The starting design is a 93-residue helical minibinder set against VapC, a bacterial ribonuclease. Its N-terminus and first two helices make most of the contacts, with the third and fourth helices adding others.

Target: MAAGNARRVTTAVDTNVIIALWDKDPVLGAAAQNALEAAFHRGNLLVAAPVFAELIAAPGRSETFVGSFLEETGIAIDWELGEHVWRSAGRAFQAYAERRRKQRDMGTRRILADFVIGAHAVSTGCRLLTMDDGLYRAAFPTLAITTF

Starting binder: MRKRILNFFKKQFEKKETKEEKIEFIFFLIVSMFFSVEIAEKIGSEEIKKEVKKYKKEVKEYLLEKIKEELTEEEFKDLKKKVIKKIKELENN

Modelled complex:
């Protein structure tokens, strides 16, 4: 039987989860709260730098608002994106672009930031919490993902 | 975690300038609390269910205080009607 400390899992939180808390959709917000609570029971919570950038870029939110939220909830910011993360993200994006072209995928084109977020989570051994898991499952098959 | 998020939202409520903004926030908290409890009862561990009971009590106490401070009896009756309607809409989807 494993000790409690042996089960701690750091969770990287995707942008859309935090936006769900801030939007005026109480059902989605409640779901996000429950997902974050479950992740907090498993271990620490963080956002990768591109998530932080996306949060402060969101219309109607000040950097002070974003910073206060993260500080007060104890969601850390991981600023470190080593060379291997950037290379992994670029490779994953290229593979995605090739799959999209070959499959004649007419859906919304994904942006590089998603691939950086996924690559960071893989590199740091985090579980990724996101509302939109399709890209991450396809691009990063070893990534542990929680969705809601 | 819910308590930390609640405390953040309480601070945002103090920054609301109009009664309409305050009523909208109270409406949001009531509906959010209802679905938070529902989700935890459906899929939560026993530990999560216990924590959501504490959360529900704290949110309820806070909301009763703010309703007494900010709303007339008529405004509160209107709020209850809107909450019930919204919950019925969301449960039917």
């Amino acid at each position: 039987m494993a000790a409690g400390n042996a089960r701690r899992v750091t969770t990287a939180v995707d942008t859309n989860v935090i936006i769900a808390l801030w939007d005026k959709d109480p059902v989605l917000g409640a779901a996000a709260q429950n997902a974050l609570e479950a992740a907090f029971h498993r271990g620490n919570l963080l956002v990768a730098a591109p998530v932080f950038a996306e949060l402060i870029a969101a219309p109607g939110r000040s950097e002070t608002f974003v910073g206060s939220f993260l500080e007060e909830t104890g969601i850390a910011i991981d600023w470190e994106l080593g060379e291997h993360v950037w290379r992994s993200a670029g490779r994953a994006f290229q593979a995605y672009a090739e799959r999209r072209r070959k499959q004649r995928d007419m859906g919304t084109r994904r942006i590089l930031a998603d691939f950086v977020i996924g690559a960071h989570a893989v590199s740091t051994g985090c579980r990724l919490l996101t509302m939109d898991d399709g890209l991450y499952r396809a691009a990063f098959p070893t990534l542990a993902i929680t969705t809601f | 975690m819910r308590k930390r998020i609640l405390n953040f939202f309480k601070k945002q409520f103090e920054k609301k300038e109009t009664k309409e903004e305050k009523i909208e926030f109270i409406f949001f908290l009531i509906v959010s609390m209802f679905f938070s409890v529902e989700i935890a009862e459906k899929i939560g561990s026993e530990e999560i269910k216990k924590e959501v009971k504490k959360y529900k009590k704290e949110v309820k106490e806070y909301l009763l205080e703010k309703i007494k401070e900010e709303l007339t009896e008529e405004e509160f009756k209107d709020l209850k009607k809107k909450v019930i309607k919204k919950i019925k809409e969301l449960e039917n989807n």

The binder's first helix lies against target Phe40, Phe65 and Phe69, while its second follows the target from Lys24 to Asn34. All structures and binding effects described here are computed, not measured. Each design is compared with the reference, meaning the best design so far.

## Design 1

Q: Any binding benefit from glycine in place of Arg2 and tyrosine in place of Arg4?

A: None. The pair is a large predicted liability. Gly2 gives up a salt bridge to target Glu37 and a hydrogen bond to Asn34. Tyr4 still touches target Thr73 but loses the bond to its backbone and the contact with Phe40. Either substitution could be responsible.

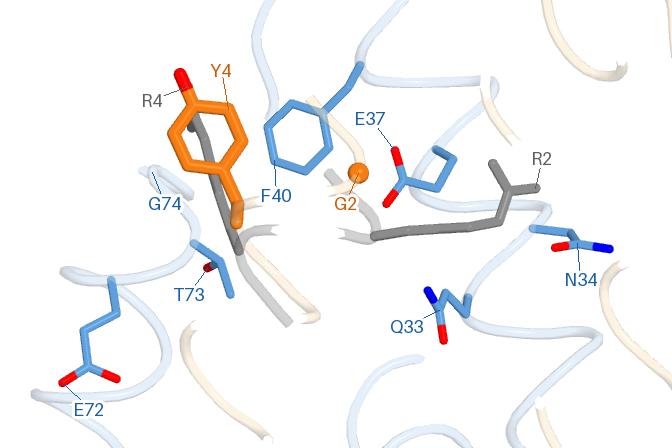
Glycine in place of Arg2 and tyrosine in place of Arg4, with old side chains gray, new ones orange, and target residues, including Glu37 and Thr73, blue. Only one of the repeated predictions is pictured each time, with dashes for its possible hydrogen bonds; the text counts only contacts that most of the models share.

## Design 2

Q: Were the binder to carry isoleucine in place of Leu90, how would it fare?

A: Likely on par with the reference. Both hydrophobic side chains rest against target Val27, and Leu90 stays.

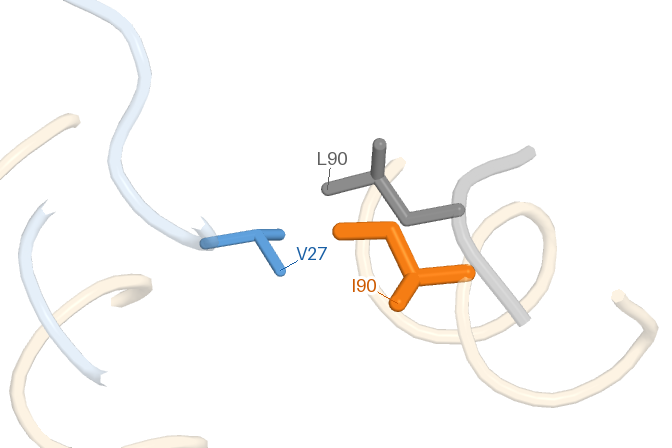
Isoleucine in place of Leu90, beside target Val27.

## Design 3

Q: Would tryptophan in place of Met1 and isoleucine in place of Gln12 be a step backward?

A: No, the prediction is more like standing still, and neither is kept. Trp1 covers target Leu36, Glu37 and Phe40 as methionine does, trading Leu45 for Gln33. Ile12 preserves the contact with target Phe65.

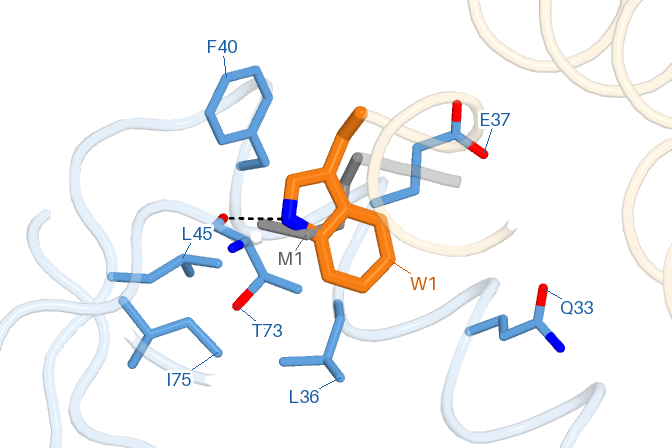
Tryptophan in place of Met1, near target Leu36, Glu37 and Phe40.

## Design 4

Q: Does binding gain from leucine in place of Ser32?

A: Yes, a predicted benefit. Serine touches only target Pro26, whereas leucine also reaches Gly29 and Ala30. These small residues probably leave a shallow surface that a larger nonpolar side chain can cover. This becomes the reference.

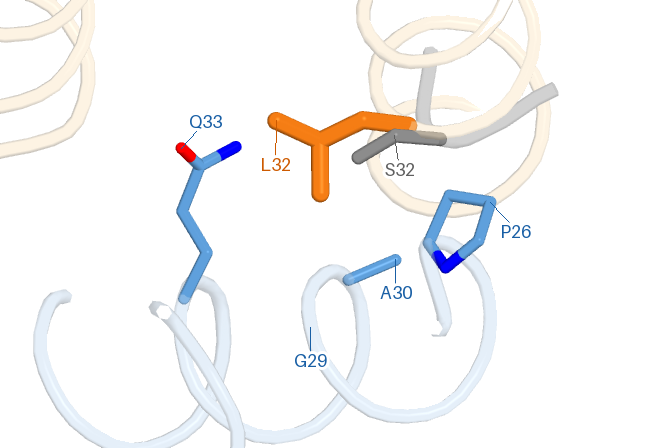
Leucine in place of Ser32, near target Pro26, Gly29 and Ala30.

## Design 5

Q: How would the binder fare with threonine in place of Ser36 and arginine in place of Lys86?

A: Likely better than the reference, so both carry forward. Thr36 keeps hydrogen bonds to target Gln33 and, through backbone, Asn34. Arg86 grazes target Lys24 and Pro26, where lysine makes no lasting contact. These modest changes do not clearly explain the gain.

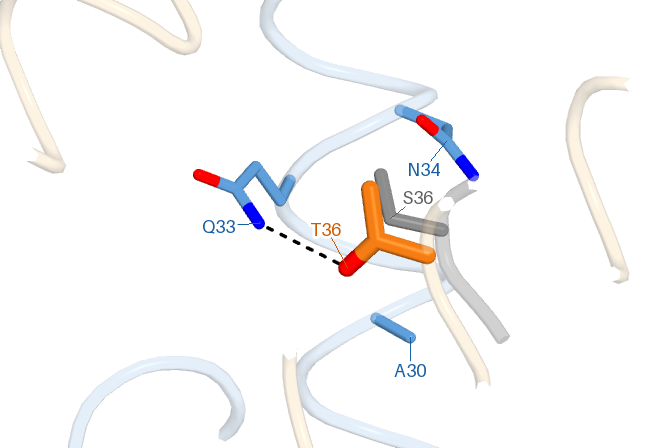
Threonine in place of Ser36, near target Gln33 and Asn34.

## Design 6

Q: Would asparagine in place of Met1 and glutamate in place of Phe8 set the binder back?

A: Yes, predicted binding worsens sharply, and the binder cannot be placed reliably. In the reference, Met1 lies against target Leu36, Phe40 and Leu45, and Phe8 against target Phe65, Ser68 and Phe69. Polar replacements plausibly suit these largely hydrophobic patches poorly.

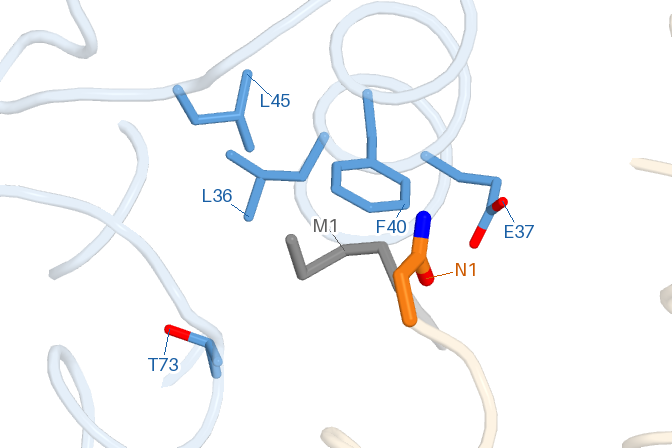
Asparagine in place of Met1, overlaid on the reference pose near target Leu36 and Phe40.

## Design 7

Q: Any benefit from lysine in place of Glu51 and serine in place of Tyr55?

A: None. Together they are a major liability in the model. Lys51 turns a like-charge encounter with target Glu37 into a salt bridge, but loses the hydrogen bond to His41. The short Ser55 loses tyrosine's bond to target Gln33. The lost bonds may outweigh the improved charge pairing.

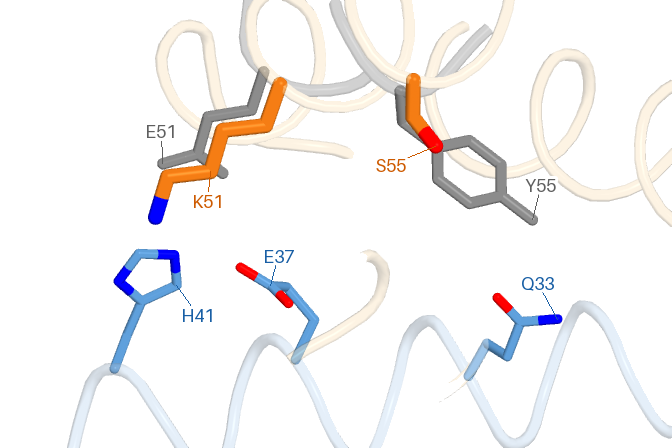
Lysine in place of Glu51 and serine in place of Tyr55, with target Gln33, Glu37 and His41.

## Design 8

Q: Were the binder to carry glutamate in place of Met1 and tyrosine in place of Phe8, how would it compare?

A: Likely far worse than the reference. No dependable pose emerges. A charge near target Leu36 and Phe40, or a hydroxyl near Phe65 and Phe69, could be costly to bury, but this pair cannot separate the two.

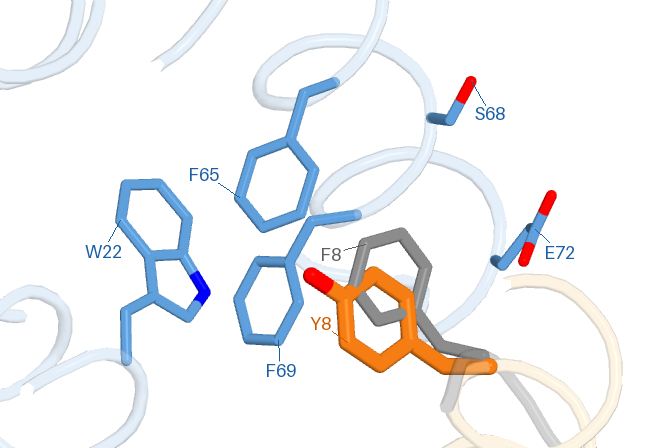
Tyrosine in place of Phe8, overlaid on the reference pose near target Phe65 and Phe69.

## Design 9

Q: Would leucine in place of Phe8 be a step backward?

A: Yes, modelled binding worsens greatly, leaving the pose uncertain. Leucine is hydrophobic too, which suggests that target Phe65 and Phe69 need the size or flat shape of an aromatic ring.

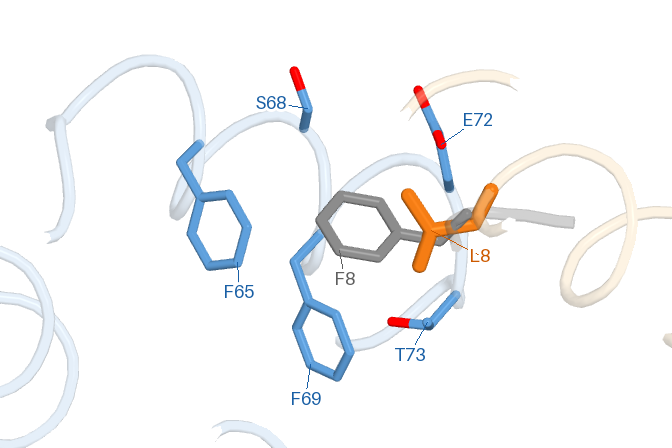
Leucine in place of Phe8, overlaid on the reference pose near target Phe65 and Phe69.

## Design 10

Q: Is anything gained from isoleucine in place of Arg2 and proline in place of Phe35?

A: No, a large loss is predicted. Ile2 cannot keep arginine's hydrogen bond to target Asn34, and Pro35 meets target Pro26 instead of Val27 as the binder shifts. Proline may also distort the second helix.

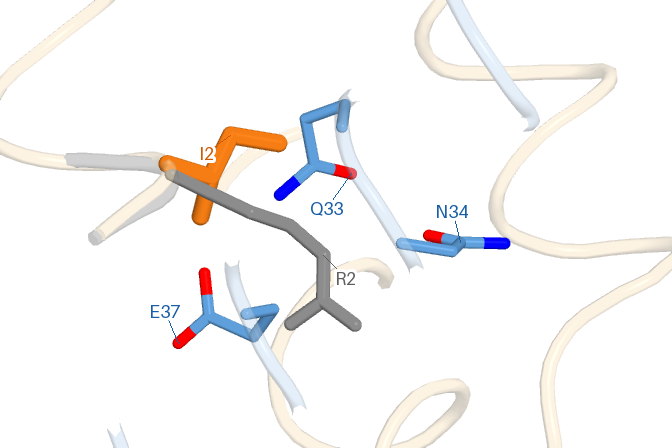
Isoleucine in place of Arg2, near target Gln33, Asn34 and Glu37.

## Design 11

Q: How would the binder do with tyrosine in place of Ile39 and leucine in place of Tyr55?

A: Likely much worse than the reference. Tyr39 keeps target Ala31 but exchanges Ala30 for Asn34, while Leu55 has no hydroxyl to bond with target Gln33. Both designs lacking Tyr55 suffer, although neither isolates its role.

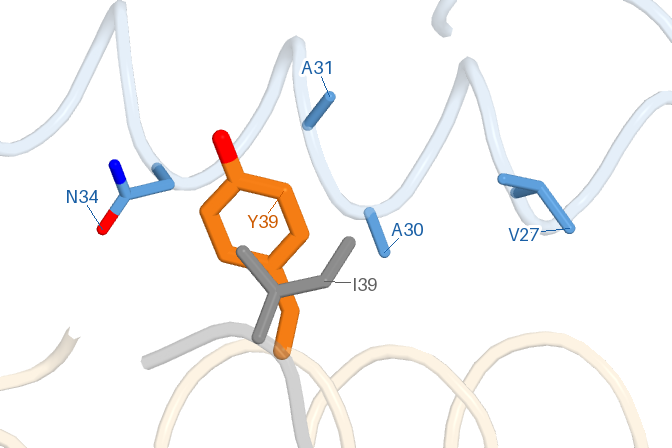
Tyrosine in place of Ile39, near target Ala30, Ala31 and Asn34.

## Design 12

Q: Would arginine in place of Phe8 lose ground?

A: Yes, computed binding falls steeply, with no trustworthy pose. The ring against target Phe65 and Phe69 gives way to a flexible, charged chain that is probably hard to bury there.

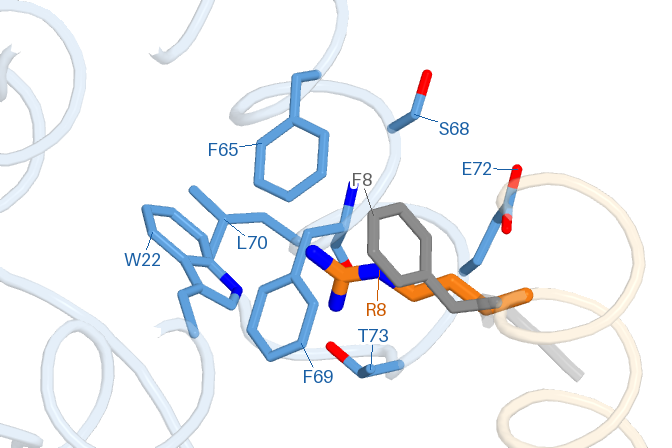
Arginine in place of Phe8, overlaid on the reference pose near target Phe65 and Phe69.

## Design 13

Q: Any binding benefit from tryptophan in place of Phe9 and glutamate in place of Leu90?

A: Yes, a predicted benefit, and both join the reference. Phe9 touches target Leu21, whereas Trp9 meets target Trp22, perhaps a favorable aromatic pairing. Glu90 keeps target Val27 but leaves Pro26, which binder Phe28 and Leu32 now contact again. Neither substitution can take sole credit.

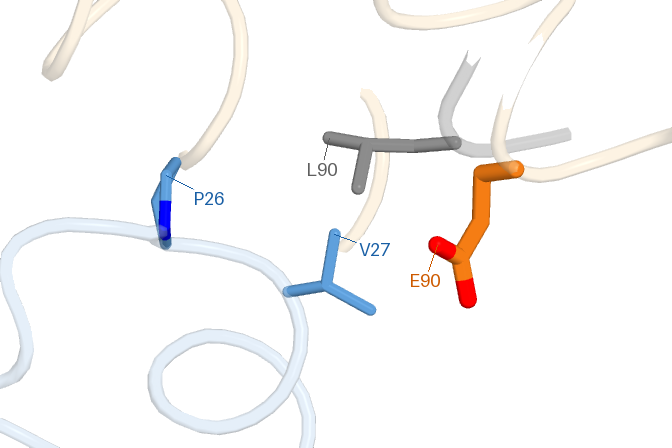
Glutamate in place of Leu90, near target Pro26 and Val27.

## Design 14

Q: Were the binder to carry leucine in place of both Ala40 and Glu51, how would it fare?

A: Likely far worse than the reference. Position 40 only brushes target Asn34 either way. Leu51 removes the like charge near target Glu37, but also the hydrogen bond to His41. That bond may matter, though an effect of the bulkier Leu40 cannot be excluded.

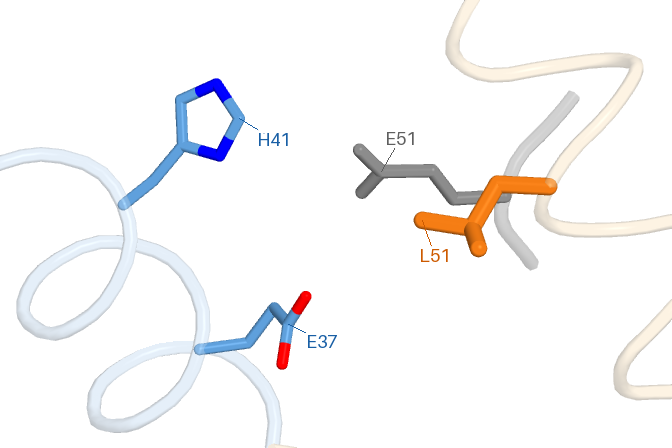
Leucine in place of Glu51, with target Glu37 and His41.

## Design 15

Q: Would isoleucine in place of Phe28 be a step backward?

A: Yes, predicted binding worsens. Phenylalanine lies against target Lys24 and Pro26, which isoleucine scarcely reaches, and binder Leu32 also loses touch with that proline. The broad ring probably covers this surface better.

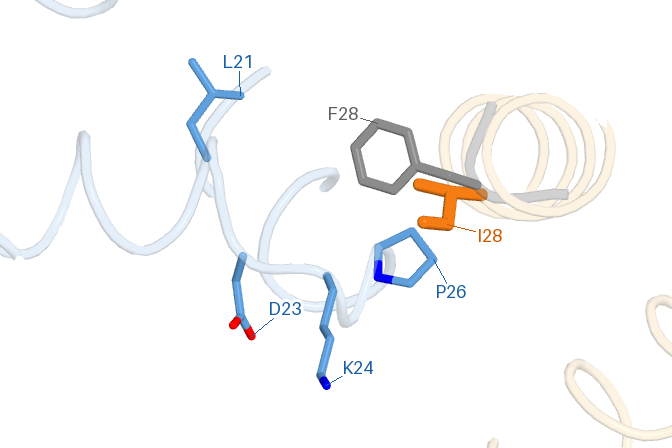
Isoleucine in place of Phe28, near target Lys24 and Pro26.

## Design 16

Q: Any advantage to tyrosine in place of Thr36?

A: None. It is a predicted liability. Tyrosine spreads over target Ala30, Gln33 and Asn34 without threonine's hydrogen bonds, and binder Arg2 loses its own bond to Asn34. Extra packing apparently does not repay these losses.

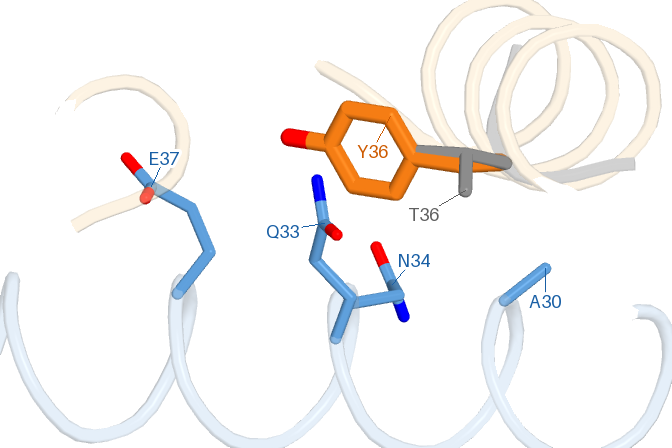
Tyrosine in place of Thr36, near target Ala30, Gln33 and Asn34.

## Design 17

Q: How would the binder fare with arginine in place of Ile39 and asparagine in place of Glu90?

A: Likely on par with the reference, which stays. Arg39 keeps target Ala31 but loses Ala30, and Asn90 only skims target Val27. The contacts given up seem to contribute little.

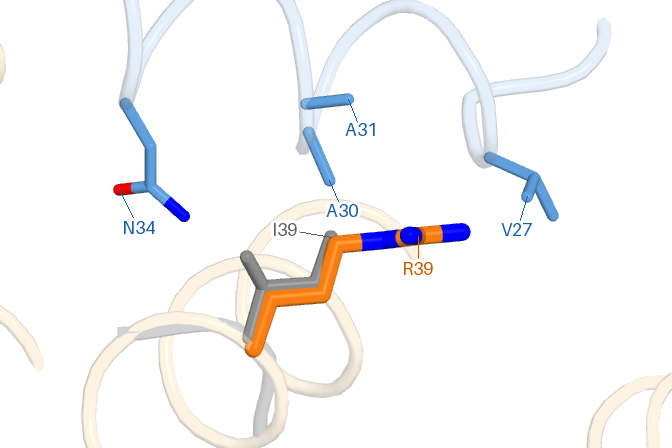
Arginine in place of Ile39, near target Ala30 and Ala31.

## Design 18

Q: Would glutamate in place of Met1, on its own, be a setback?

A: Yes, expected binding drops severely, and no reliable pose remains. Glutamate would bring a negative charge to methionine's place among target Leu36, Phe40 and Leu45, beside the acidic Glu37. This alone could explain design 8, leaving the effect of Tyr8 unresolved.

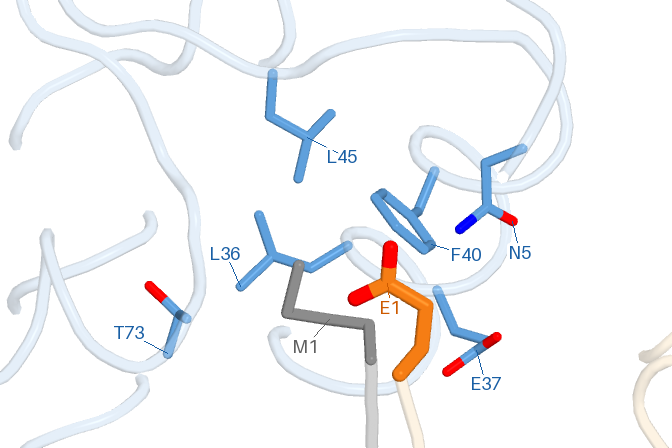
Glutamate in place of Met1, overlaid on the reference pose near target Leu36, Glu37 and Phe40.

## What the target wants

Design 13 is the best overall, with far better predicted binding than the start. It carries Trp9, Leu32, Thr36, Arg86 and Glu90, and its Arg86 forms a salt bridge with target Asp25.

Final binder: MRKRILNFWKKQFEKKETKEEKIEFIFFLIVLMFFTVEIAEKIGSEEIKKEVKKYKKEVKEYLLEKIKEELTEEEFKDLKKKVIKRIKEEENN

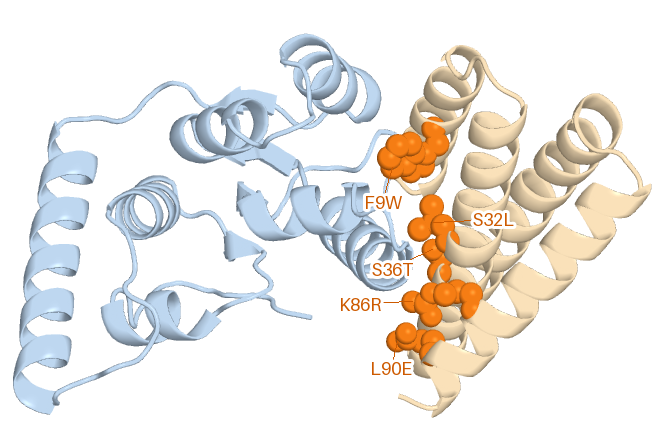
The final complex, with the target pale blue, the binder pale orange and substituted side chains as orange spheres.

The predictions favor two hydrophobic anchors on the binder: Met1, or possibly tryptophan there, against target Leu36 and Phe40, and Phe8 against target Phe65 and Phe69. Along the second helix, they favor an aromatic Phe28 and a nonpolar Leu32 around target Pro26, and a small, hydrogen-bonding residue at position 36 beside target Gln33 and Asn34.

Paired substitutions lend more tentative support to binder Trp9 and Arg86, and to keeping the polar contacts of Arg2, Arg4, Glu51 and Tyr55. Binder position 90 appears tolerant. The predictions argue against glutamate at position 1, leucine or arginine at 8, a smaller branched side chain at 28, and a bulky ring at 36.